The target is a bacterial nuclear transport factor 2 family protein.

Target sequence: MSMLPGALLVLLLWTSASGTTTAPRVATPAPPGTAEELGAVVEQARLRFVARDAAGVLAHLADNYRTGGFTKPDVRQQLLALYSLYEALRARVQVDHVEMVDGDVWFYTTGEVTGRLPLVGWVTVLSWQREPEVARRQGEVWRLVGFQD

Starting binder sequence: DDDDEELLEIIRFISSPSFRAFISFFAKLARARARRGSSSSAARRRRRRFSRIYRNLIEALERAALRILRRRR

Structure prediction before any mutation:
């Protein structure tokens, strides 16, 4: 039993060389100061998360928040589950980049959540790099709306 | 001794209702999100996050248990 590596590579190369027939998403630069504003929102959310203030964290989400079927009530339940298992939580989050897509801001973050388990100590809960989130300005306040999918 | 007690407490923690509820909750959310409107790359990223949270927790507990066992040699 042997696979021909050259044949597999040719298939991958052929599919990757094909152009797309769908129009790409159009992203434009966000207004100046947008990254700083979202950085402040993220820092406020981080502090509330560490303080175990679920309502304060959720206030940053729009009521119609949705990402991959994950809604605002789902986020609430996730927060409560994390608080029930970890005796303390920490987070680091930075805003890497922002862009405008159809009037909403897509912003990319890098971060890490760590939690303290009884008897074990501090462990990584989750880490990520340059992952997108979607925010919408509602009046003078930024709210996360997610990808609405 | 102290090492035996630490190991038994780790076993008790992973057998606890809170631990089981946490794992079950994340598994239910991952399945529920896959049923409708969740074929996007965002949905796939969310499901991978759930898997990573679970894996990181289990690996941390395993490392702690192995540290205790190595101290007993």
């Amino acid at each position: 039993m042997s696979m021909l590596p050259g044949a597999l590579l040719v298939l991958l190369l052929w599919t990757s060389a094909s152009g797309t027939t769908t129009a790409p998403r159009v992203a434009t630069p966000a207004p100046p100061g947008t990254a700083e504003e979202l950085g402040a929102v993220v820092e406020q959310a981080r502090l509330r998360f560490v303080a175990r203030d679920a309502a304060g964290v959720l206030a940053h989400l729009a009521d119609n928040y949705r990402t991959g079927g994950f809604t605002k009530p789902d986020v609430r339940q996730q927060l409560l589950a994390l608080y029930s298992l970890y005796e303390a939580l920490r987070a680091r989050v930075q805003v890497d980049h922002v862009e405008m897509v159809d009037g909403d801001v897509w912003f990319y973050t890098t971060g890490e959540v760590t939690g303290r388990l009884p008897l074990v100590g501090w462990v990584t809960v989750l880490s990520w790099q340059r992952e997108p989130e979607v925010a919408r300005r509602q009046g003078e306040v930024w709210r996360l709306v997610g990808f609405q999918d | 001794d102290d090492d035996d007690e630490e190991l038994l407490e780790i076993i008790r923690f992973i057998s606890s209702p809170s631990f089981r509820a946490f794992i079950s909750f994340f598994a239910k959310l991952a399945r529920a999100r896959a049923r409708r409107g969740s074929s996007s790359s965002a949905a796939r990223r969310r499901r991978r996050r759930f898997s990573r949270i679970y894996r990181n927790l289990i690996e941390a507990l395993e490392r702690a248990a192995l540290r205790i066992l190595r101290r007993r040699r």

All structures and outcomes here were computed from models of the interface, and none was measured.

## Trial 1

With F to M at position 19 and A to G at position 42, the predicted interface was likely on a par with that of the incumbent, the starting binder. Neither sequence found a reliable placement on the target, leaving no contacts to compare. The edits were dropped.

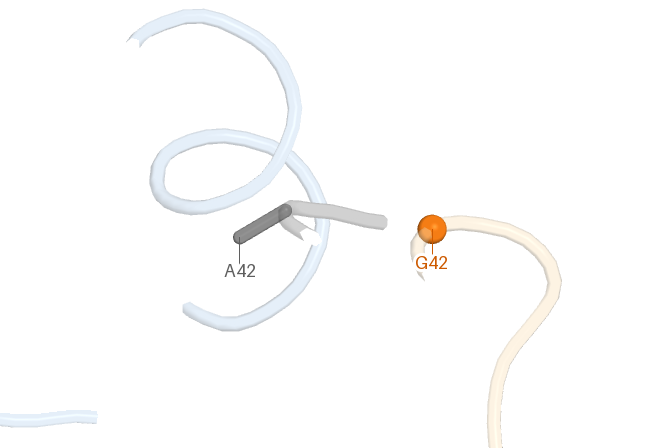
A to G at binder position 42, with the old binder laid onto the new pose and no target residue near enough to draw; close-ups show old side chains in gray, new ones in orange and target residues in blue. Dashes in these pictures mark polar contacts in a single prediction; the description keeps to bonds found in a majority of the models.

## Trial 2

Following F to Y at position 19 and L to F at position 57, the binder was predicted to bind more weakly. Its placement was uncertain both before and after, so contacts could not explain the decline. The starting binder remained the incumbent.

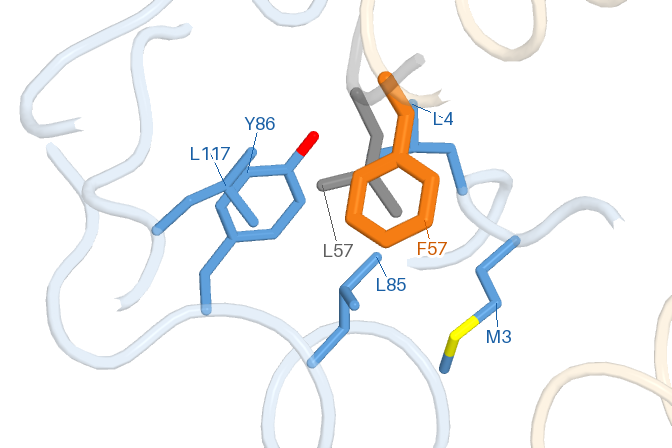
L to F at binder position 57, with target L4, L85, Y86 and L117.

## Trial 3

After R to A at position 33 and R to Y at position 47, predicted binding improved. A defined pose emerged, with binder A33 in helix 2 and Y47 in helix 3 both resting against target W14. Replacing two long, charged side chains with a methyl group and an aromatic ring plausibly gave that tryptophan a better surface to lie on. Both edits were carried forward.

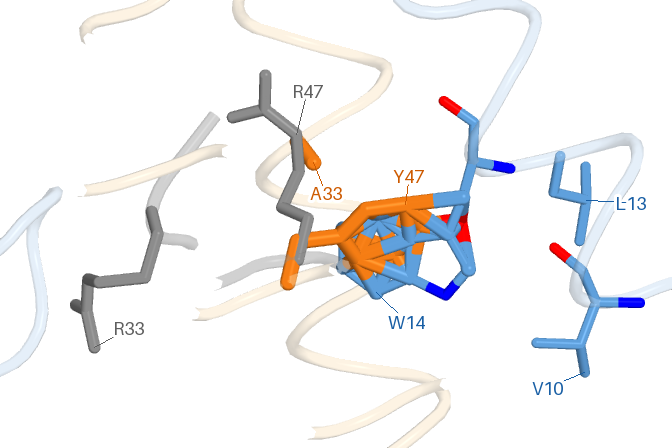
R to A at binder position 33 and R to Y at position 47, with target V10, L13 and W14 and the old binder laid onto the new pose.

## Trial 4

With A to L at position 42 and N to Y at position 56, the target was expected to be held far more weakly. In helix 3, binder A42 had touched target F147, and N56 had hydrogen-bonded to the backbone of target V125. The variant had no dependable pose. Leucine may have been too bulky, or tyrosine unable to replace the short amide's bond. Neither was kept.

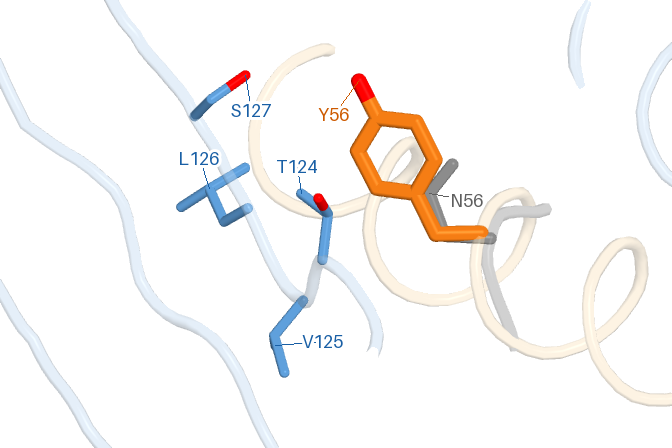
N to Y at binder position 56, with target T124, V125, L126 and S127.

## Trial 5

The predicted interface for S to T at position 39 and L to F at position 66 was likely equal to the incumbent's. Neither the loop position 39 nor position 66 in helix 3 touched the target consistently, before or after. A new hydrogen bond between binder K28 and target Q77 brought no clear benefit, and the incumbent stayed.

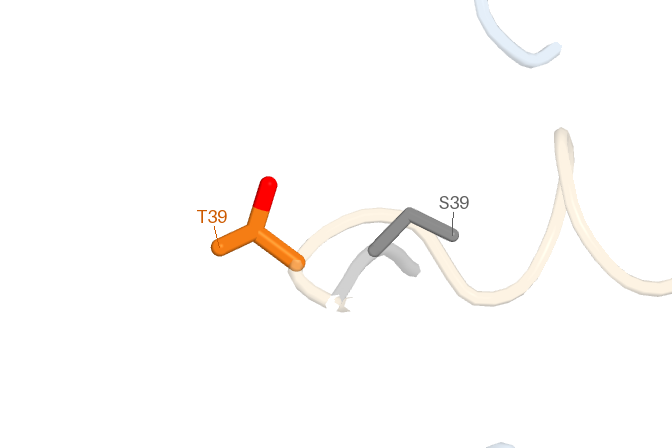
S to T at binder position 39, with no target residue near enough to draw.

## Trial 6

Following F to M at position 22 and F to L at position 26, modelled binding was much weaker. Binder F22 in helix 2 had lain against target A81 and L85, whereas F26 had made no lasting contact. The pose became uncertain. Flexible methionine may have filled the nonpolar patch less well than a ring, though F26 could also have supported the binder's fold. Both phenylalanines stayed.

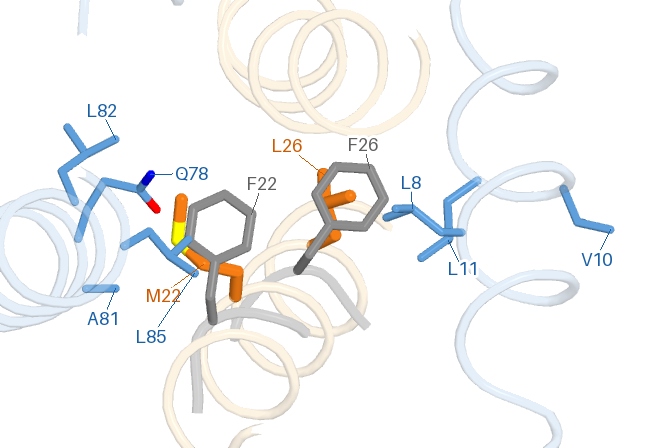
F to M at binder position 22 and F to L at position 26, with target residues including L11, A81, L82 and L85.

## Trial 7

After F to L at position 19 and R to K at position 46, predicted binding fell sharply. Binder F19 in helix 2 had covered target L85, while R46 in helix 3 had leaned on target F70 and hydrogen-bonded to Y65. No reliable pose survived. Lysine keeps the charge but lacks arginine's flat, multi-donor tip, and leucine is smaller than phenylalanine, so either edit could have loosened the fit. Both were discarded.

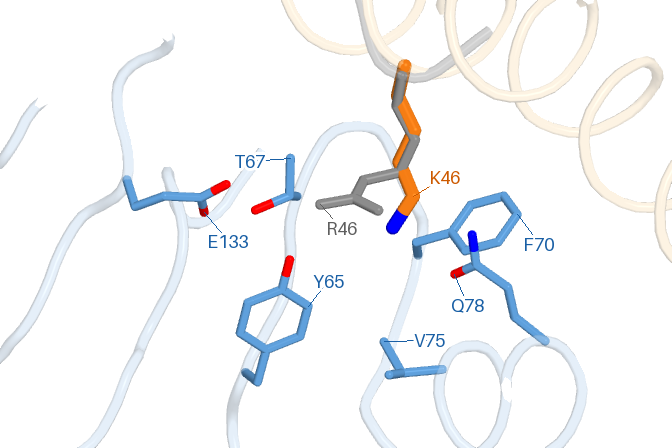
R to K at binder position 46, with target Y65, F70 and Q78 and the variant laid onto the earlier design's pose.

## Trial 8

With N to D at position 56 and R to Y at position 63, the expected hold on the target was far weaker. Binder N56 had bonded to the target's V125 backbone, while R63, further along helix 3, had only grazed target V123. The variant could not be placed with confidence. Aspartate, unlike asparagine, cannot donate a side-chain hydrogen bond. This and trial 4 suggested that the amide mattered, though each included a second edit. The incumbent stood.

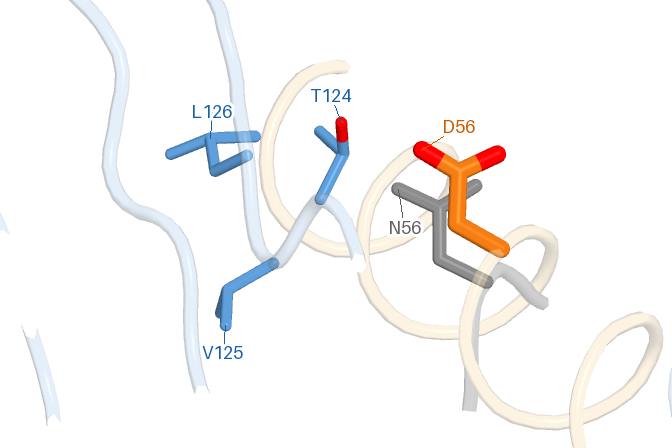
N to D at binder position 56, with target T124, V125 and L126 and the variant laid onto the earlier design's pose.

## Trial 9

The predicted interface for F to Y at position 19 and L to A at position 57 was likely much worse than the incumbent's. Binder F19 and L57, from helices 2 and 3, had converged on target L85, with L57 also reaching target L117. The pose was lost, perhaps because alanine left a gap or tyrosine brought a hydroxyl into a nonpolar cluster. Tyrosine at 19 had also featured in the decline of trial 2. Neither edit was retained.

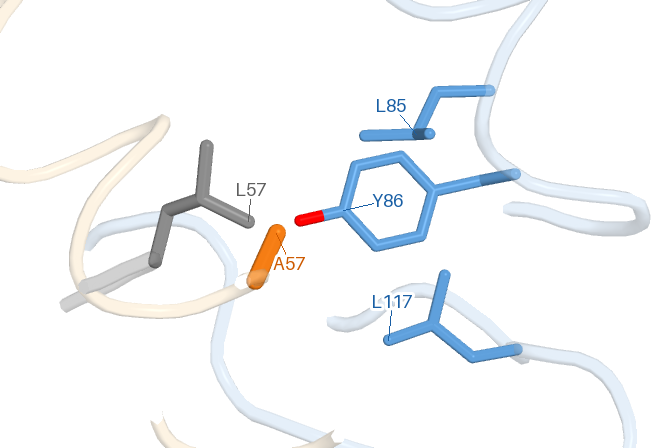
L to A at binder position 57, with target L85, Y86 and L117.

## Trial 10

Following A to V at position 43 and L to F at position 66, the binder was predicted to bind more weakly. Binder A43 in helix 3 had sat against target G68, and the variant had no settled pose. Because F66 had seemed harmless in trial 5, suspicion fell on valine, whose branched side chain may not fit so close to the target's backbone. The pair was dropped.

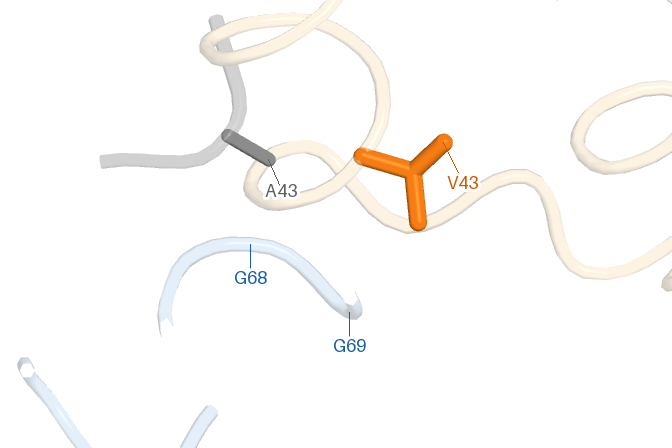
A to V at binder position 43, with target G68 and G69.

## Trial 11

After R to M at position 52 and R to K at position 55, predicted binding appeared unchanged. In helix 3, binder M52 lay against target L126 as arginine had, and position 55 still made no regular contact. The pose shifted, and binder I10 left target L119. Positive charge at 52 seemed dispensable, but the incumbent was kept.

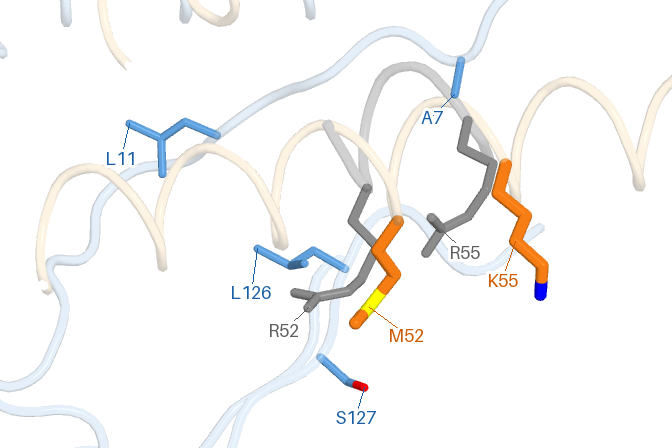
R to M at binder position 52 and R to K at position 55, with target A7, L11, L126 and S127.

## Trial 12

With S to P at position 18 and R to E at position 52, the target was expected to be held more tightly. Binder P18 kept serine's contact with target S84 and may have stiffened the start of helix 2. Binder E52 stayed against target L126 and added a hydrogen bond to the S127 backbone, which neither arginine nor methionine had made. That bond plausibly helped, even as binder I10 parted from target L119. Both edits joined the incumbent.

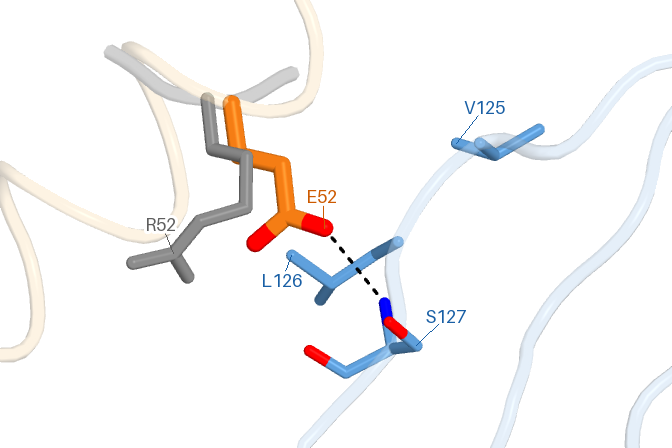
R to E at binder position 52, with target V125, L126 and S127.

## Trial 13

The predicted interface for L to I at position 29 and A to G at position 42 was likely better than the incumbent's. Binder I29 in helix 2 kept leucine's contact with target F70. Binder G42 traded alanine's contact with target F147 for a backbone hydrogen bond to D149, perhaps by allowing a closer approach. In trial 1, without a defined pose, this glycine had shown no benefit.

Elsewhere, binder F25, R36 and Y47 gained contacts with target F70, G68 and T15, respectively, while binder F22 left target A81 and binder R46 lost its bond to Y65. Both edits were kept.

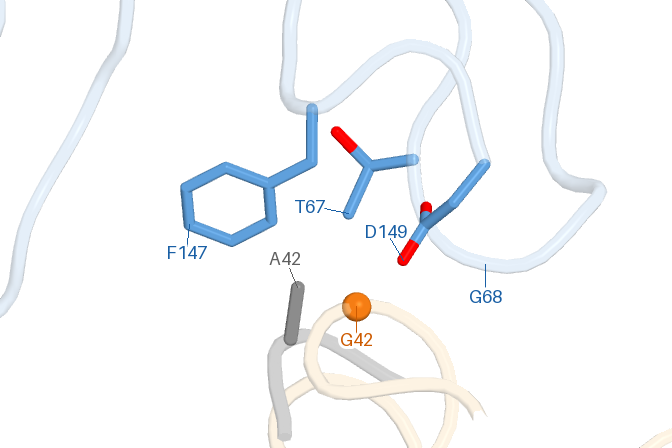
A to G at binder position 42, with target T67, G68, F147 and D149.

## Trial 14

Following A to E at position 34 and R to D at position 49, modelled binding was stronger. Position 34 in helix 2 stayed clear of the target. In helix 3, binder D49 still touched target L126 but gave up arginine's salt bridge to E133, while binder S41 gained a backbone hydrogen bond to target D149. These contacts did not fully explain the gain, and the acids may have eased repulsion within the arginine-rich binder. Both were carried forward.

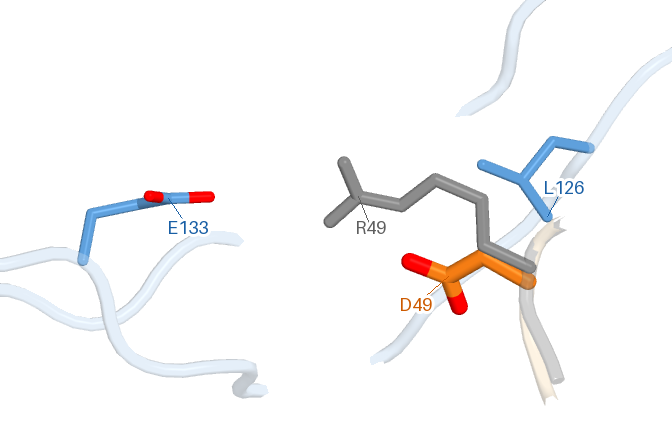
R to D at binder position 49, with target L126 and E133.

## Trial 15

After S to R at position 41 and A to K at position 64, predicted binding improved. Near the start of helix 3, binder R41 retained the contact with target F147 and the backbone bond to D149, and also reached W106. Binder K64 lay along target V120, which alanine had only brushed. Both long side chains probably added contact surface. Binder F13, R44 and Y54 also met target P118, W14 and L4, respectively. This variant became the incumbent.

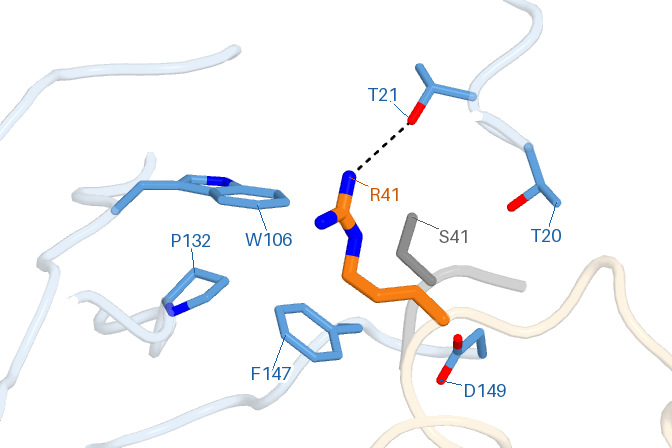
S to R at binder position 41, with target W106, P132, F147 and D149.

## Trial 16

With G to A at position 42 and E to Q at position 52, the expected hold on the target was weaker. Binder A42 touched target T67 but lost the backbone bond to D149, whereas Q52 preserved glutamate's contact with target L126 and both hydrogen bonds then made to S127. The pose shifted: binder F22 and F25 moved onto target A81, F25 and K28 left target F70, and P18 left target S84. The restored methyl group seemed the likelier cause, though glutamate's charge was also lost. Both edits were rejected.

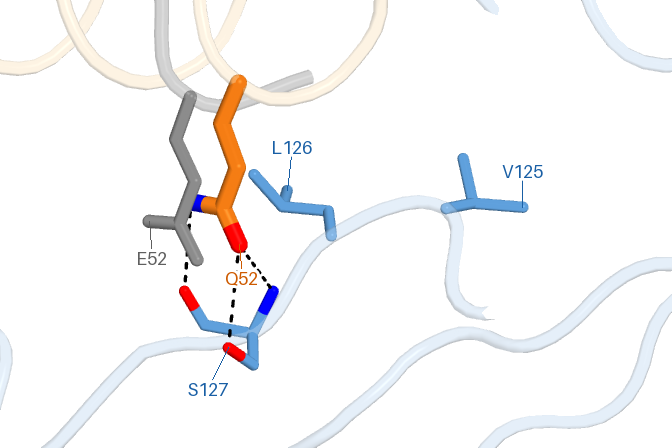
E to Q at binder position 52, with target V125, L126 and S127.

## The final design

The best design came from trial 15 and combined the edits of trials 3, 12, 13, 14 and 15. It had a confident modelled interface and was predicted to bind far better than the starting binder.

Final binder sequence: DDDDEELLEIIRFISSPPFRAFISFFAKIARAAERRGSSSRGARRRYRDFSEIYRNLIEALERKALRILRRRR

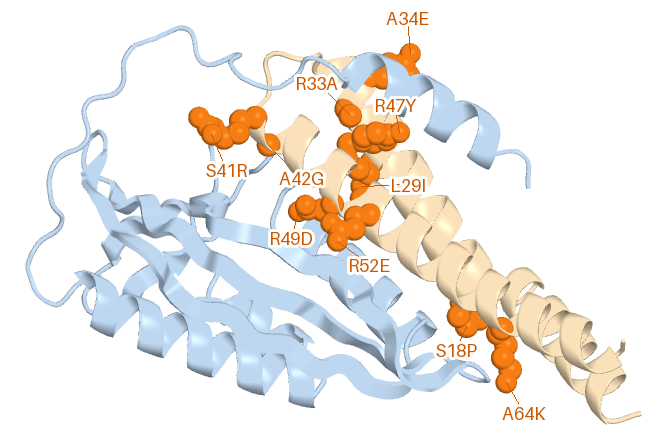
The final complex, with the target in pale blue, the binder in pale orange and side chains that differ from the start as orange spheres.

## What the target wants

The predictions favored nonpolar cover for three parts of the target. Its W14 took a small residue at binder position 33 and an aromatic at 47. Its L85 and L117 patch took phenylalanines at 19 and 22 and leucine at 57. Its F70 was surrounded by binder F25, K28, I29, A32 and R46. At the margins, long side chains at binder positions 41 and 64 reached target W106 and V120.

The favored polar anchors were asparagine at 56 for the target's V125 backbone, a hydrogen-bond acceptor such as glutamate at 52 for target S127, and glycine at 42 for a backbone bond to target D149. In the final model, binder K28, R45 and R48 also formed salt bridges with target D74, E133 and E131, respectively, though these were never edited.

The predictions argued against added bulk at binder positions 42 and 43, smaller side chains in the cluster around target L85, and replacing binder N56 or R46. Every trial paired two edits, so these preferences remain inferences about the individual positions.